The target is a bacterial peptidoglycan-binding domain-containing protein, possibly one domain of it: AQAPHPKAEPVSLNGAAKPASRDLIAKIQQGLINIAYADVKVDGVAGQQTRNAIRAFEKHYRLPETGEPSEAVLKKLKSIGAL

The starting binder is a nanobody, numbered sequentially along the chain as the target is: QVQLVESGGGLVQAGGSLRLSCAASGFTISNMYGHWYRQAPGKEREWVAAIRARDGKTHYADSVKGRFTISRDNAKNTVYLQMNSLKPEDTAVYYCNVIEMVDNVLLGSYWGQGTQVTVSA

The predicted pose of the binder on its target:
């Protein structure tokens, strides 16, 4: 007998967080420092202080409040002139 | 009650100057971060300038560097934006925003109602 093969899985990666590169995190850190949303090192590591600052920024611009460094956050920082 | 009130907007010809004020009441700005934003019709609200009220450290969007100066007077509990060499592209509603942060955690975010700046050719 042929076993069922449900190949279709719900995909919930629509803008879902994935590990961010150090370069992406560092750019986000610099942008947040530039607009005075963060007092953090630009070290490419998303520690709690960086995540707090991202969350504050996301809230202001009505992005999903993930606290995660993302391309969406970077794009918003660039579009407002922080980078 | 907690309140931010912007003033100083108006109509000015290109090349002119305006000074915006943002007076806070109901809280003290001296350990907070002041911001100016602007929004033209049909556009996304954009960041203009920021100041850390404790020590006066400032940051500016590239579009206004050299023309605008953000400042504050902690004794008057007020944030300012001096706008020089104004261009029609600077036409927008300008909003004051003051945020309170501890260890980069946003504890409060306060917005004024906005003041219109119109720059005619």
């Amino acid at each position: 007998a042929q076993a069922p093969h449900p190949k279709a899985e719900p995909v919930s990666l629509n803008g879902a967080a994935k590990p961010a590169s150090r370069d992406l995190i560092a750019k986000i850190q610099q942008g947040l420092i530039n607009i005075a949303y963060a007092d953090v090192k630009v070290d490419g590591v998303a520690g709690q202080q960086t995540r707090n600052a991202i969350r504050a920024f996301e809230k202001h611009y009505r992005l999903p409040e993930t606290g995660e460094p993302s391309e969406a956050v970077l794009k918003k920082l660039k579009s407002i002139g922080a980078l | 009650q907690v309140q931010l009130v912007e003033s100083g907007g108006g109509l000015v010809q290109a090349g002119g100057s305006l000074r915006l004020s943002c007076a806070a009441s109901g809280f003290t700005i001296s350990n907070m971060y002041g911001h100016w934003y602007r929004q033209a019709p049909g556009k996304e609200r954009e960041w203009v300038a920021a100041i850390r009220a404790r020590d006066g450290k400032t940051h500016y969007a590239d579009s206004v560097k050299g023309r605008f100066t953000i400042s504050r007077d902690n004794a008057k509990n007020t944030v300012y934006l001096q706008m020089n060499s104004l261009k029609p592209e600077d036409t927008a509603v300008y909003y004051c925003n003051v945020i309170e942060m501890v260890d980069n955690v946003l504890l409060g975010s306060y917005w004024g109602q906005g003041t219109q700046v119109t720059v005619s050719a």

All structures and all effects of sequence changes described here are computed, not measured.

Consider A50E+N104Y+L106I. Relative to the starting design, the predicted affinity is lowered. In the starting binder, Ala50 of CDR2 rests on the target's Ile35. In CDR3, Asn104 lies against the target's Ala38, Asn52 and Ala53 and hydrogen-bonds to its Asp39 backbone, while Leu106 meets its Ala56. The mutant cannot be placed reliably. A charged glutamate beside a nonpolar isoleucine is a plausible liability, but the three edits cannot be separated.

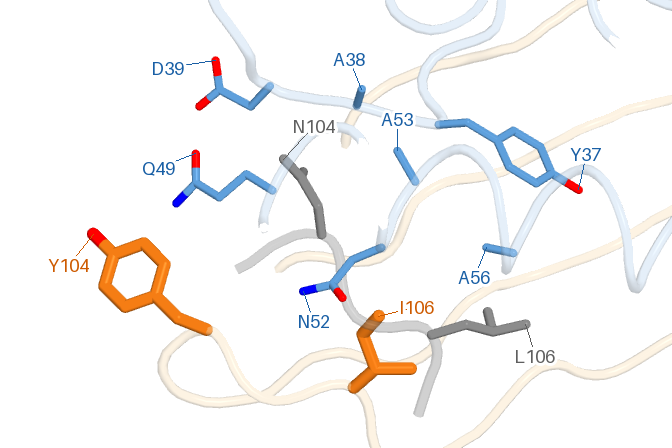
N104Y and L106I laid onto the earlier pose near the target's Asp39, Asn52 and Ala56, with old side chains gray, new ones orange and target residues blue. Throughout, dashed lines are the polar contacts of just the one model drawn; the discussion ignores those that don't recur across predictions.

It is Y33W+H59L+I99L that is evaluated next, and the result is a looser predicted binder than the running best, still the starting design. The edits touch all three binding loops: Tyr33 of CDR1 contacts the target's Ala36, His59 of CDR2 its Ile33 and Asn34, and Ile99 of CDR3 its Tyr37. No dependable pose emerges. Tryptophan may be too bulky beside Ala36, though either leucine could also be responsible.

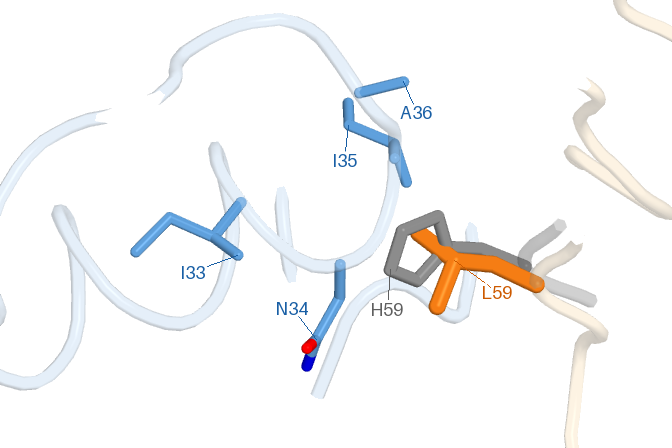
H59L beside the target's Ile33 and Asn34.

Carrying N97V+V105I+L106Y, the binder is expected to bind worse than the running best. Among these CDR3 residues, Asn97 has no lasting contact, Val105 leans on the target's Asn52, and Leu106 on its Ala56. Both contacting side chains grow, which might crowd the loop, but the mutant's placement is too uncertain to tell.

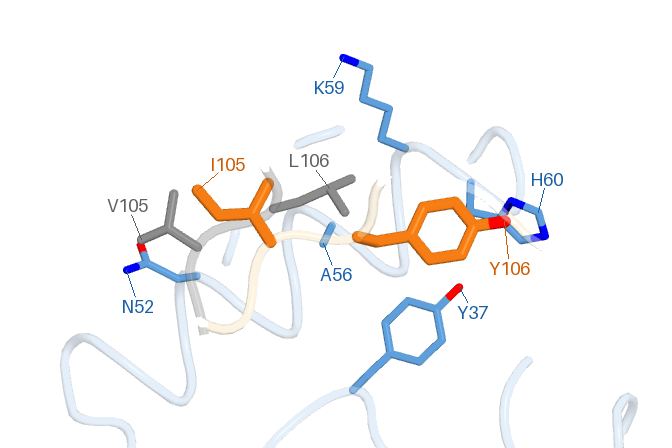
L106Y and V105I near the target's Asn52, Ala56 and His60.

Upon Y33H+M101L+N104Y, the complex is predicted to form far more readily, and this mutant becomes the running best. The binder's smaller His33 keeps the contact with the target's Ala36. In CDR3, Leu101 stays on the target's Tyr37 but gives up methionine's reach to Ala56. The binder's Tyr104 retains asparagine's contacts, including the hydrogen bond to the Asp39 backbone, and adds the target's Gln49, while the binder's Val105 leaves Asn52. The broad ring may cover this helix better, although credit belongs to the set. N104Y also appeared in the first mutant, so an edit cannot be judged by one combination.

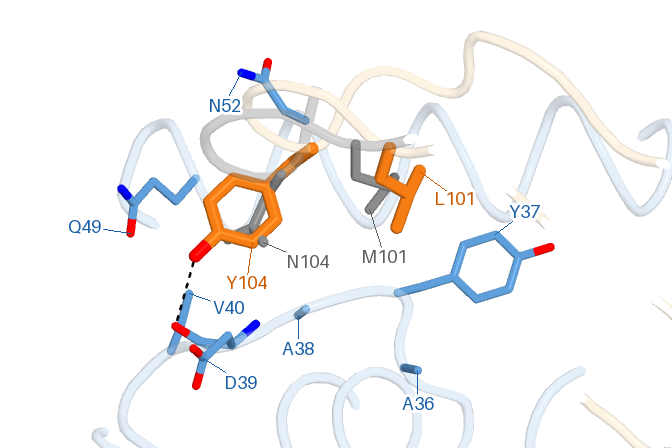
N104Y and M101L near the target's Tyr37, Asp39, Gln49 and Asn52.

Consider R52W+Y104G+L106G. Modelled affinity falls far below that of the running best. Before the edits, Arg52 of CDR2 touches the target's Ala36 and forms a salt bridge with its Asp39, and the binder's Leu106 lies on the target's Ala56 and His60. Tryptophan cannot supply the charge, and the glycines remove two packing side chains while making CDR3 more flexible. Any of these could explain why no reliable pose is found.

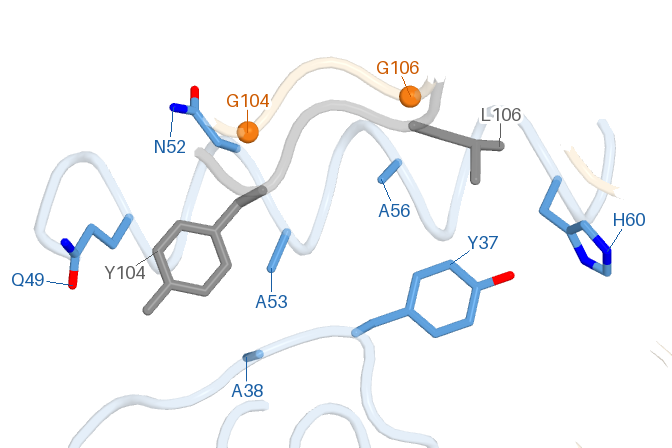
Y104G and L106G laid onto the earlier pose near the target's Gln49, Asn52, Ala56 and His60.

With R52S+Y104R+L106V under evaluation, the result is a much looser predicted binder than the running best. Serine at binder position 52 is short and neutral, so it cannot replace the salt bridge to the target's Asp39. Arginine at 104 puts a charge where a ring lay against the target's Ala38 and Ala53, and valine shortens the side chain at 106. The pose is unresolved, and moving the positive charge to CDR3 appears not to compensate.

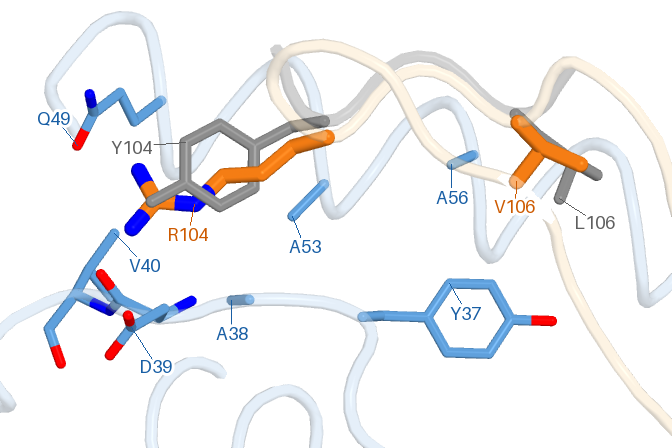
Y104R and L106V laid onto the earlier pose near the target's Asp39, Gln49 and Ala56.

Carrying A50G+Y104G+L106F, the binder is predicted to bind far worse than the running best. It loses the methyl group that meets the target's Ile35 and the ring that meets its Gln49, Asn52 and Ala53, while gaining bulk near its Ala56 and His60. The complex cannot be modelled with confidence even though the binder's Arg52 remains, so that residue alone seems insufficient to anchor it.

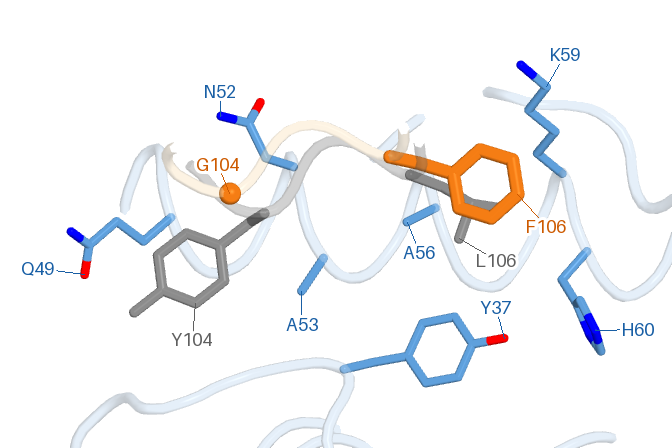
Y104G and L106F laid onto the earlier pose near the target's Gln49, Ala53, Ala56 and His60.

Upon R54Q+I99V+D103I, the modelled complex forms less readily than with the running best. Position 54 in CDR2 has no persistent contact either way, and position 103 in CDR3 only grazes the target's Asn52 before and after. The binder's Val99 merely brushes the target's Tyr37 and His60, where isoleucine sat against Tyr37, and the binder's His33 gains a hydrogen bond to the target's Ala36 backbone. Thinner packing or the removal of two charges may matter, but these contacts do not settle the cause.

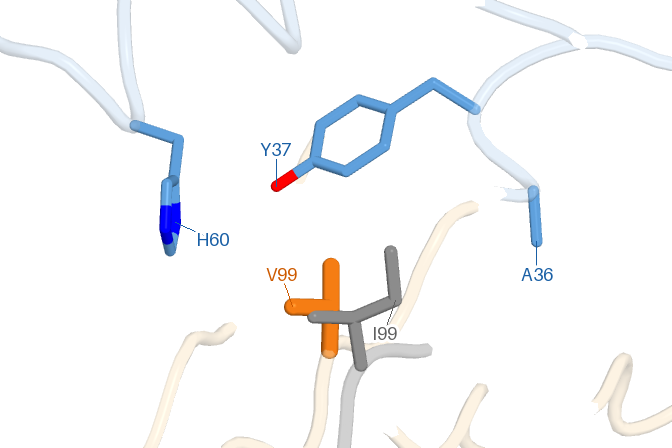
I99V beside the target's Tyr37 and His60.

Consider R52I+L101V. Predicted affinity is greatly lowered relative to the running best. Isoleucine removes the binder's salt bridge to the target's Asp39, and valine shortens the side chain resting on its Tyr37. No trustworthy pose results. Aromatic, polar and aliphatic replacements for the binder's Arg52 have now all accompanied large losses, which suggests that its charge matters, although none was made alone.

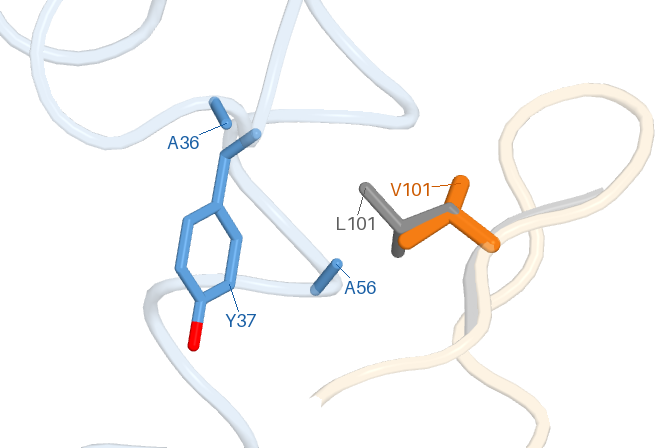
L101V laid onto the earlier pose near the target's Ala36 and Tyr37.

It is H35L alone that is evaluated here, and it gives a tighter predicted binder, the new running best. His35 of CDR1 both packs against the target's Ile35 and hydrogen-bonds to its backbone. Leucine keeps the packing and gives up the bond. The likely lesson is that a nonpolar partner suits this isoleucine better: a hydrogen bond may not repay the cost of taking a polar ring out of water.

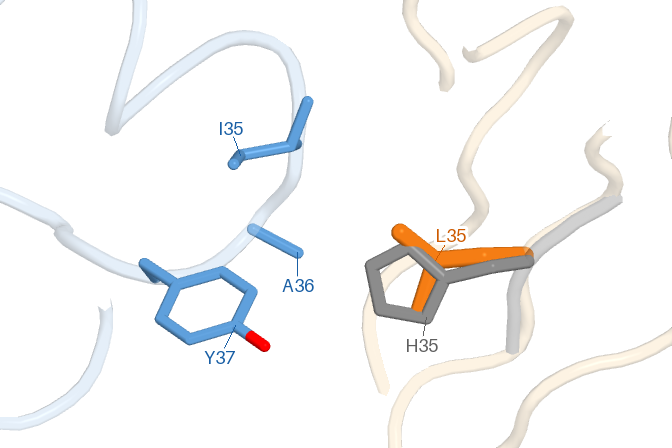
H35L beside the target's Ile35, Ala36 and Tyr37.

Carrying L101F+D103Y+Y104V, the binder is expected to bind much worse than the running best. In CDR3, Phe101 meets the target's Tyr37 as leucine does, and Tyr103 loses aspartate's faint touch on the target's Asn52. The binder's Tyr104, which in the running best now packs on and hydrogen-bonds to the target's Gln49, becomes a valine that contacts Asn52 instead. Losing Gln49 may be costly, and neither new ring finds a new partner.

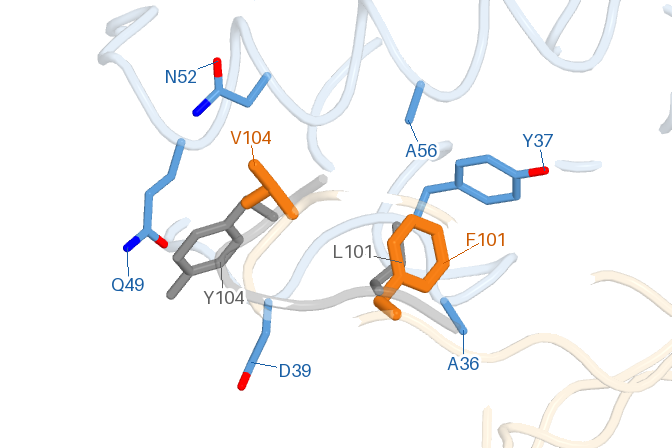
Y104V and L101F near the target's Tyr37, Gln49 and Asn52.

Upon A50S+H59Y+I99A, the complex is predicted to form far more readily, and the mutant takes over as the running best. The pose shifts. In CDR2, Ser50 trades alanine's contact with the target's Ile35 for a hydrogen bond to its Asn34 backbone, and Tyr59 lies on the target's Ile33 where histidine met Asn34. In CDR3, Ala99 leaves the target's Tyr37 and only skims its Ala36.

The rest of the binder adjusts. Its Leu35 gains the target's Ala36, its framework Glu44 reaches Ile80, and its framework Trp47 hydrogen-bonds to the Asn34 backbone. Its Leu101 moves from the target's Tyr37 to Ala36, Ala38 and Asp39, and its own Tyr37 loses a hydrogen bond to the target's Tyr61. A smaller residue at 99 may make room for this seating while serine secures it, but no edit is isolated.

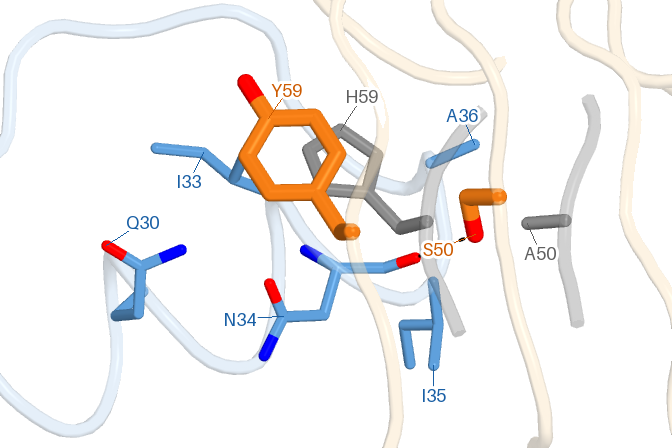
H59Y and A50S near the target's Ile33, Asn34 and Ile35.

Consider L101Y. Computed affinity drops far below that of the running best. The binder's leucine fits against the target's loop at Ala36, Ala38 and Asp39, whereas tyrosine lies on its Tyr37. The binder's residue 104 loses its backbone-to-backbone hydrogen bond with Asp39, and its distant Glu44 loses the target's Ser79 and Ile80. New contacts from the binder's Trp47 to Gly81 and Tyr59 to Asn34 do not compensate. The ring probably fits poorly in leucine's niche and displaces the whole binder.

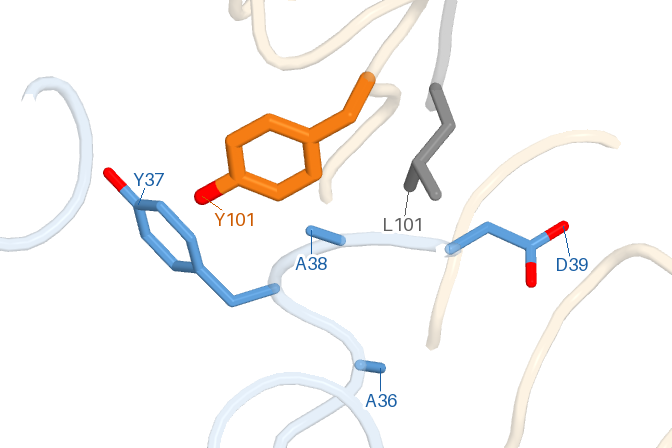
L101Y beside the target's Ala36, Tyr37, Ala38 and Asp39.

With L35M+R52F+Y59L under evaluation, the result is a far looser predicted binder than the running best. Methionine replaces the binder's leucine against the target's Ile35 and Ala36, phenylalanine abolishes the salt bridge to its Asp39, and leucine replaces the ring on its Ile33. The mutant has no well-defined pose. This fits the earlier losses involving the binder's Arg52, with the same caveat that other edits come along.

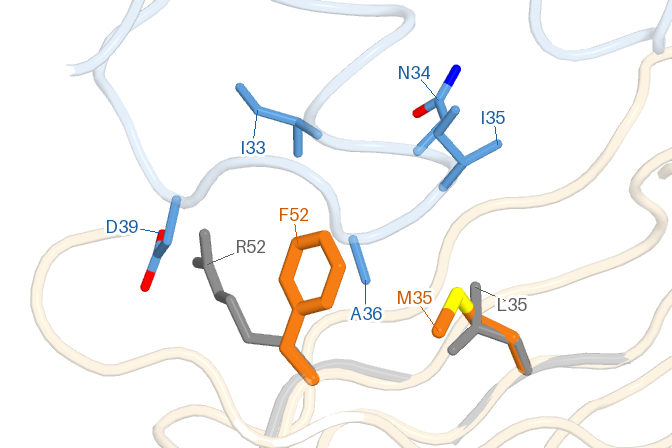
L35M and R52F laid onto the earlier pose near the target's Ile35, Ala36 and Asp39.

Carrying Y59H+L101M+Y104N, the binder is predicted to bind far worse than the running best. These edits restore three starting residues, and older contacts return: His59 moves to the target's Asn34, Met101 to its Tyr37, and Asn104 to its Ala38, Asn52 and Ala53. Asn104 hydrogen-bonds to Gln49 and the Asp39 backbone, and the binder's His33, Tyr37 and Ser50 also gain contacts. However, its Leu35 loses the target's Ala36, its Glu44 loses Ile80, and its Trp47 loses the bond to Asn34. The overall seating appears to matter more than added polar contacts.

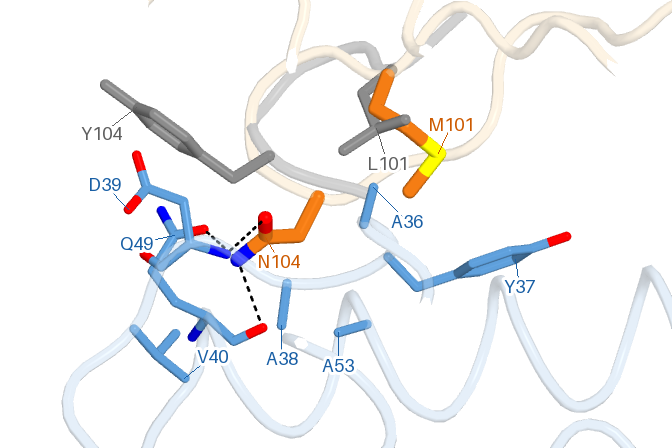
Y104N and L101M near the target's Tyr37, Asp39 and Gln49, with the old binder laid onto the new pose.

Upon Y104L+L107E, the modelled complex forms more readily, and this mutant becomes the running best. The binder's Leu104 does what tyrosine did, packing on the target's Asp39 and Gln49 and pairing backbone to backbone with Asp39. An aromatic ring thus seems unnecessary in this pose. Position 107 in CDR3 has no steady contact as leucine or glutamate, so the contacts do not explain the gain.

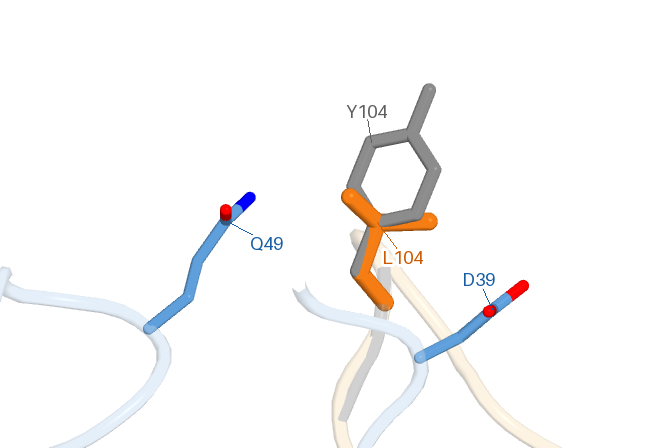
Y104L beside the target's Asp39 and Gln49.

Consider H33N+L101F+L104S. Relative to the running best, predicted affinity is sharply lowered. The binder's Asn33 keeps the contact with the target's Ala36, but its Phe101 abandons leucine's niche for the target's Tyr37, as tyrosine did. The binder's Ser104 loses the backbone pairing with Asp39, instead touching the target's Asn52 and Ala53 and hydrogen-bonding to its Gln49 backbone. Nearby, the binder's Asp103 loses its bond to Gln49, and its Val105 loses Gln49 and Asn52. A ring at 101 and a small polar residue at 104 probably unseat CDR3 between them.

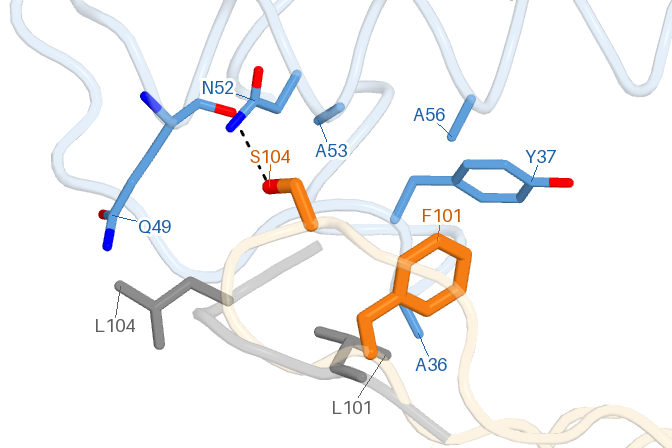
L104S and L101F near the target's Tyr37, Gln49 and Asn52, with the old binder laid onto the new pose.

The best design overall carries Y33H+H35L+A50S+H59Y+I99A+M101L+N104L+L107E. It has a confidently modelled interface and is predicted to bind far better than the starting design: QVQLVESGGGLVQAGGSLRLSCAASGFTISNMHGLWYRQAPGKEREWVASIRARDGKTYYADSVKGRFTISRDNAKNTVYLQMNSLKPEDTAVYYCNVAELVDLVLEGSYWGQGTQVTVSA

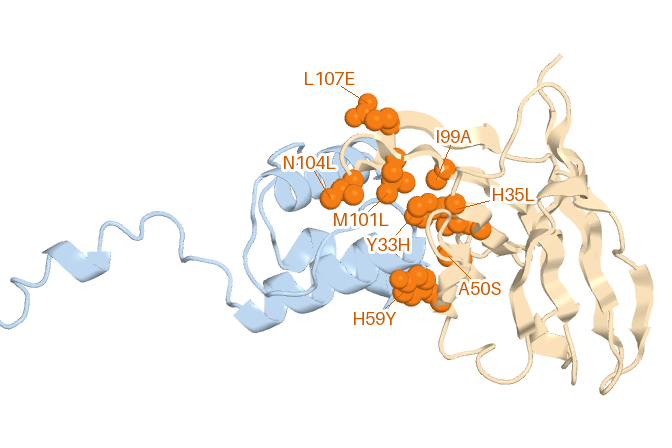
The whole final complex, with the target pale blue, the binder pale orange and side chains that differ from the start as orange spheres.

The predictions favor a binder that grips the target's loop from Ala36 to Asp39. They favor leucine at binder position 101 against that loop, and leucine at 104 against the target's Asp39 and Gln49. The backbones of the binder's Leu104 and Leu106 pair with Asp39 and Tyr37, while its Asp103 and Val105 hold the helix bearing Gln49. The target's Asp39 is best met by positive charge, supplied by the binder's Arg52 and, in the final pose, Arg54.

Around the target's Ile33 to Ala36, the favored binder has nonpolar Leu35, compact His33, a small hydrogen-bonding Ser50 and aromatic Tyr59, with a small Ala99 close by. The framework contributes too: Trp47 spans the target's Asn34, Ile35, Ile80 and Ala82, Glu44 engages its Lys76, Ser79 and Ile80, and Glu46 rests on Ile80.

The predictions disfavor a ring at binder position 101, most clearly tyrosine. Less certainly, because these edits always came in combination, they disfavor replacing Arg52, changing Leu106, or putting glycine, valine, serine, asparagine or arginine at 104.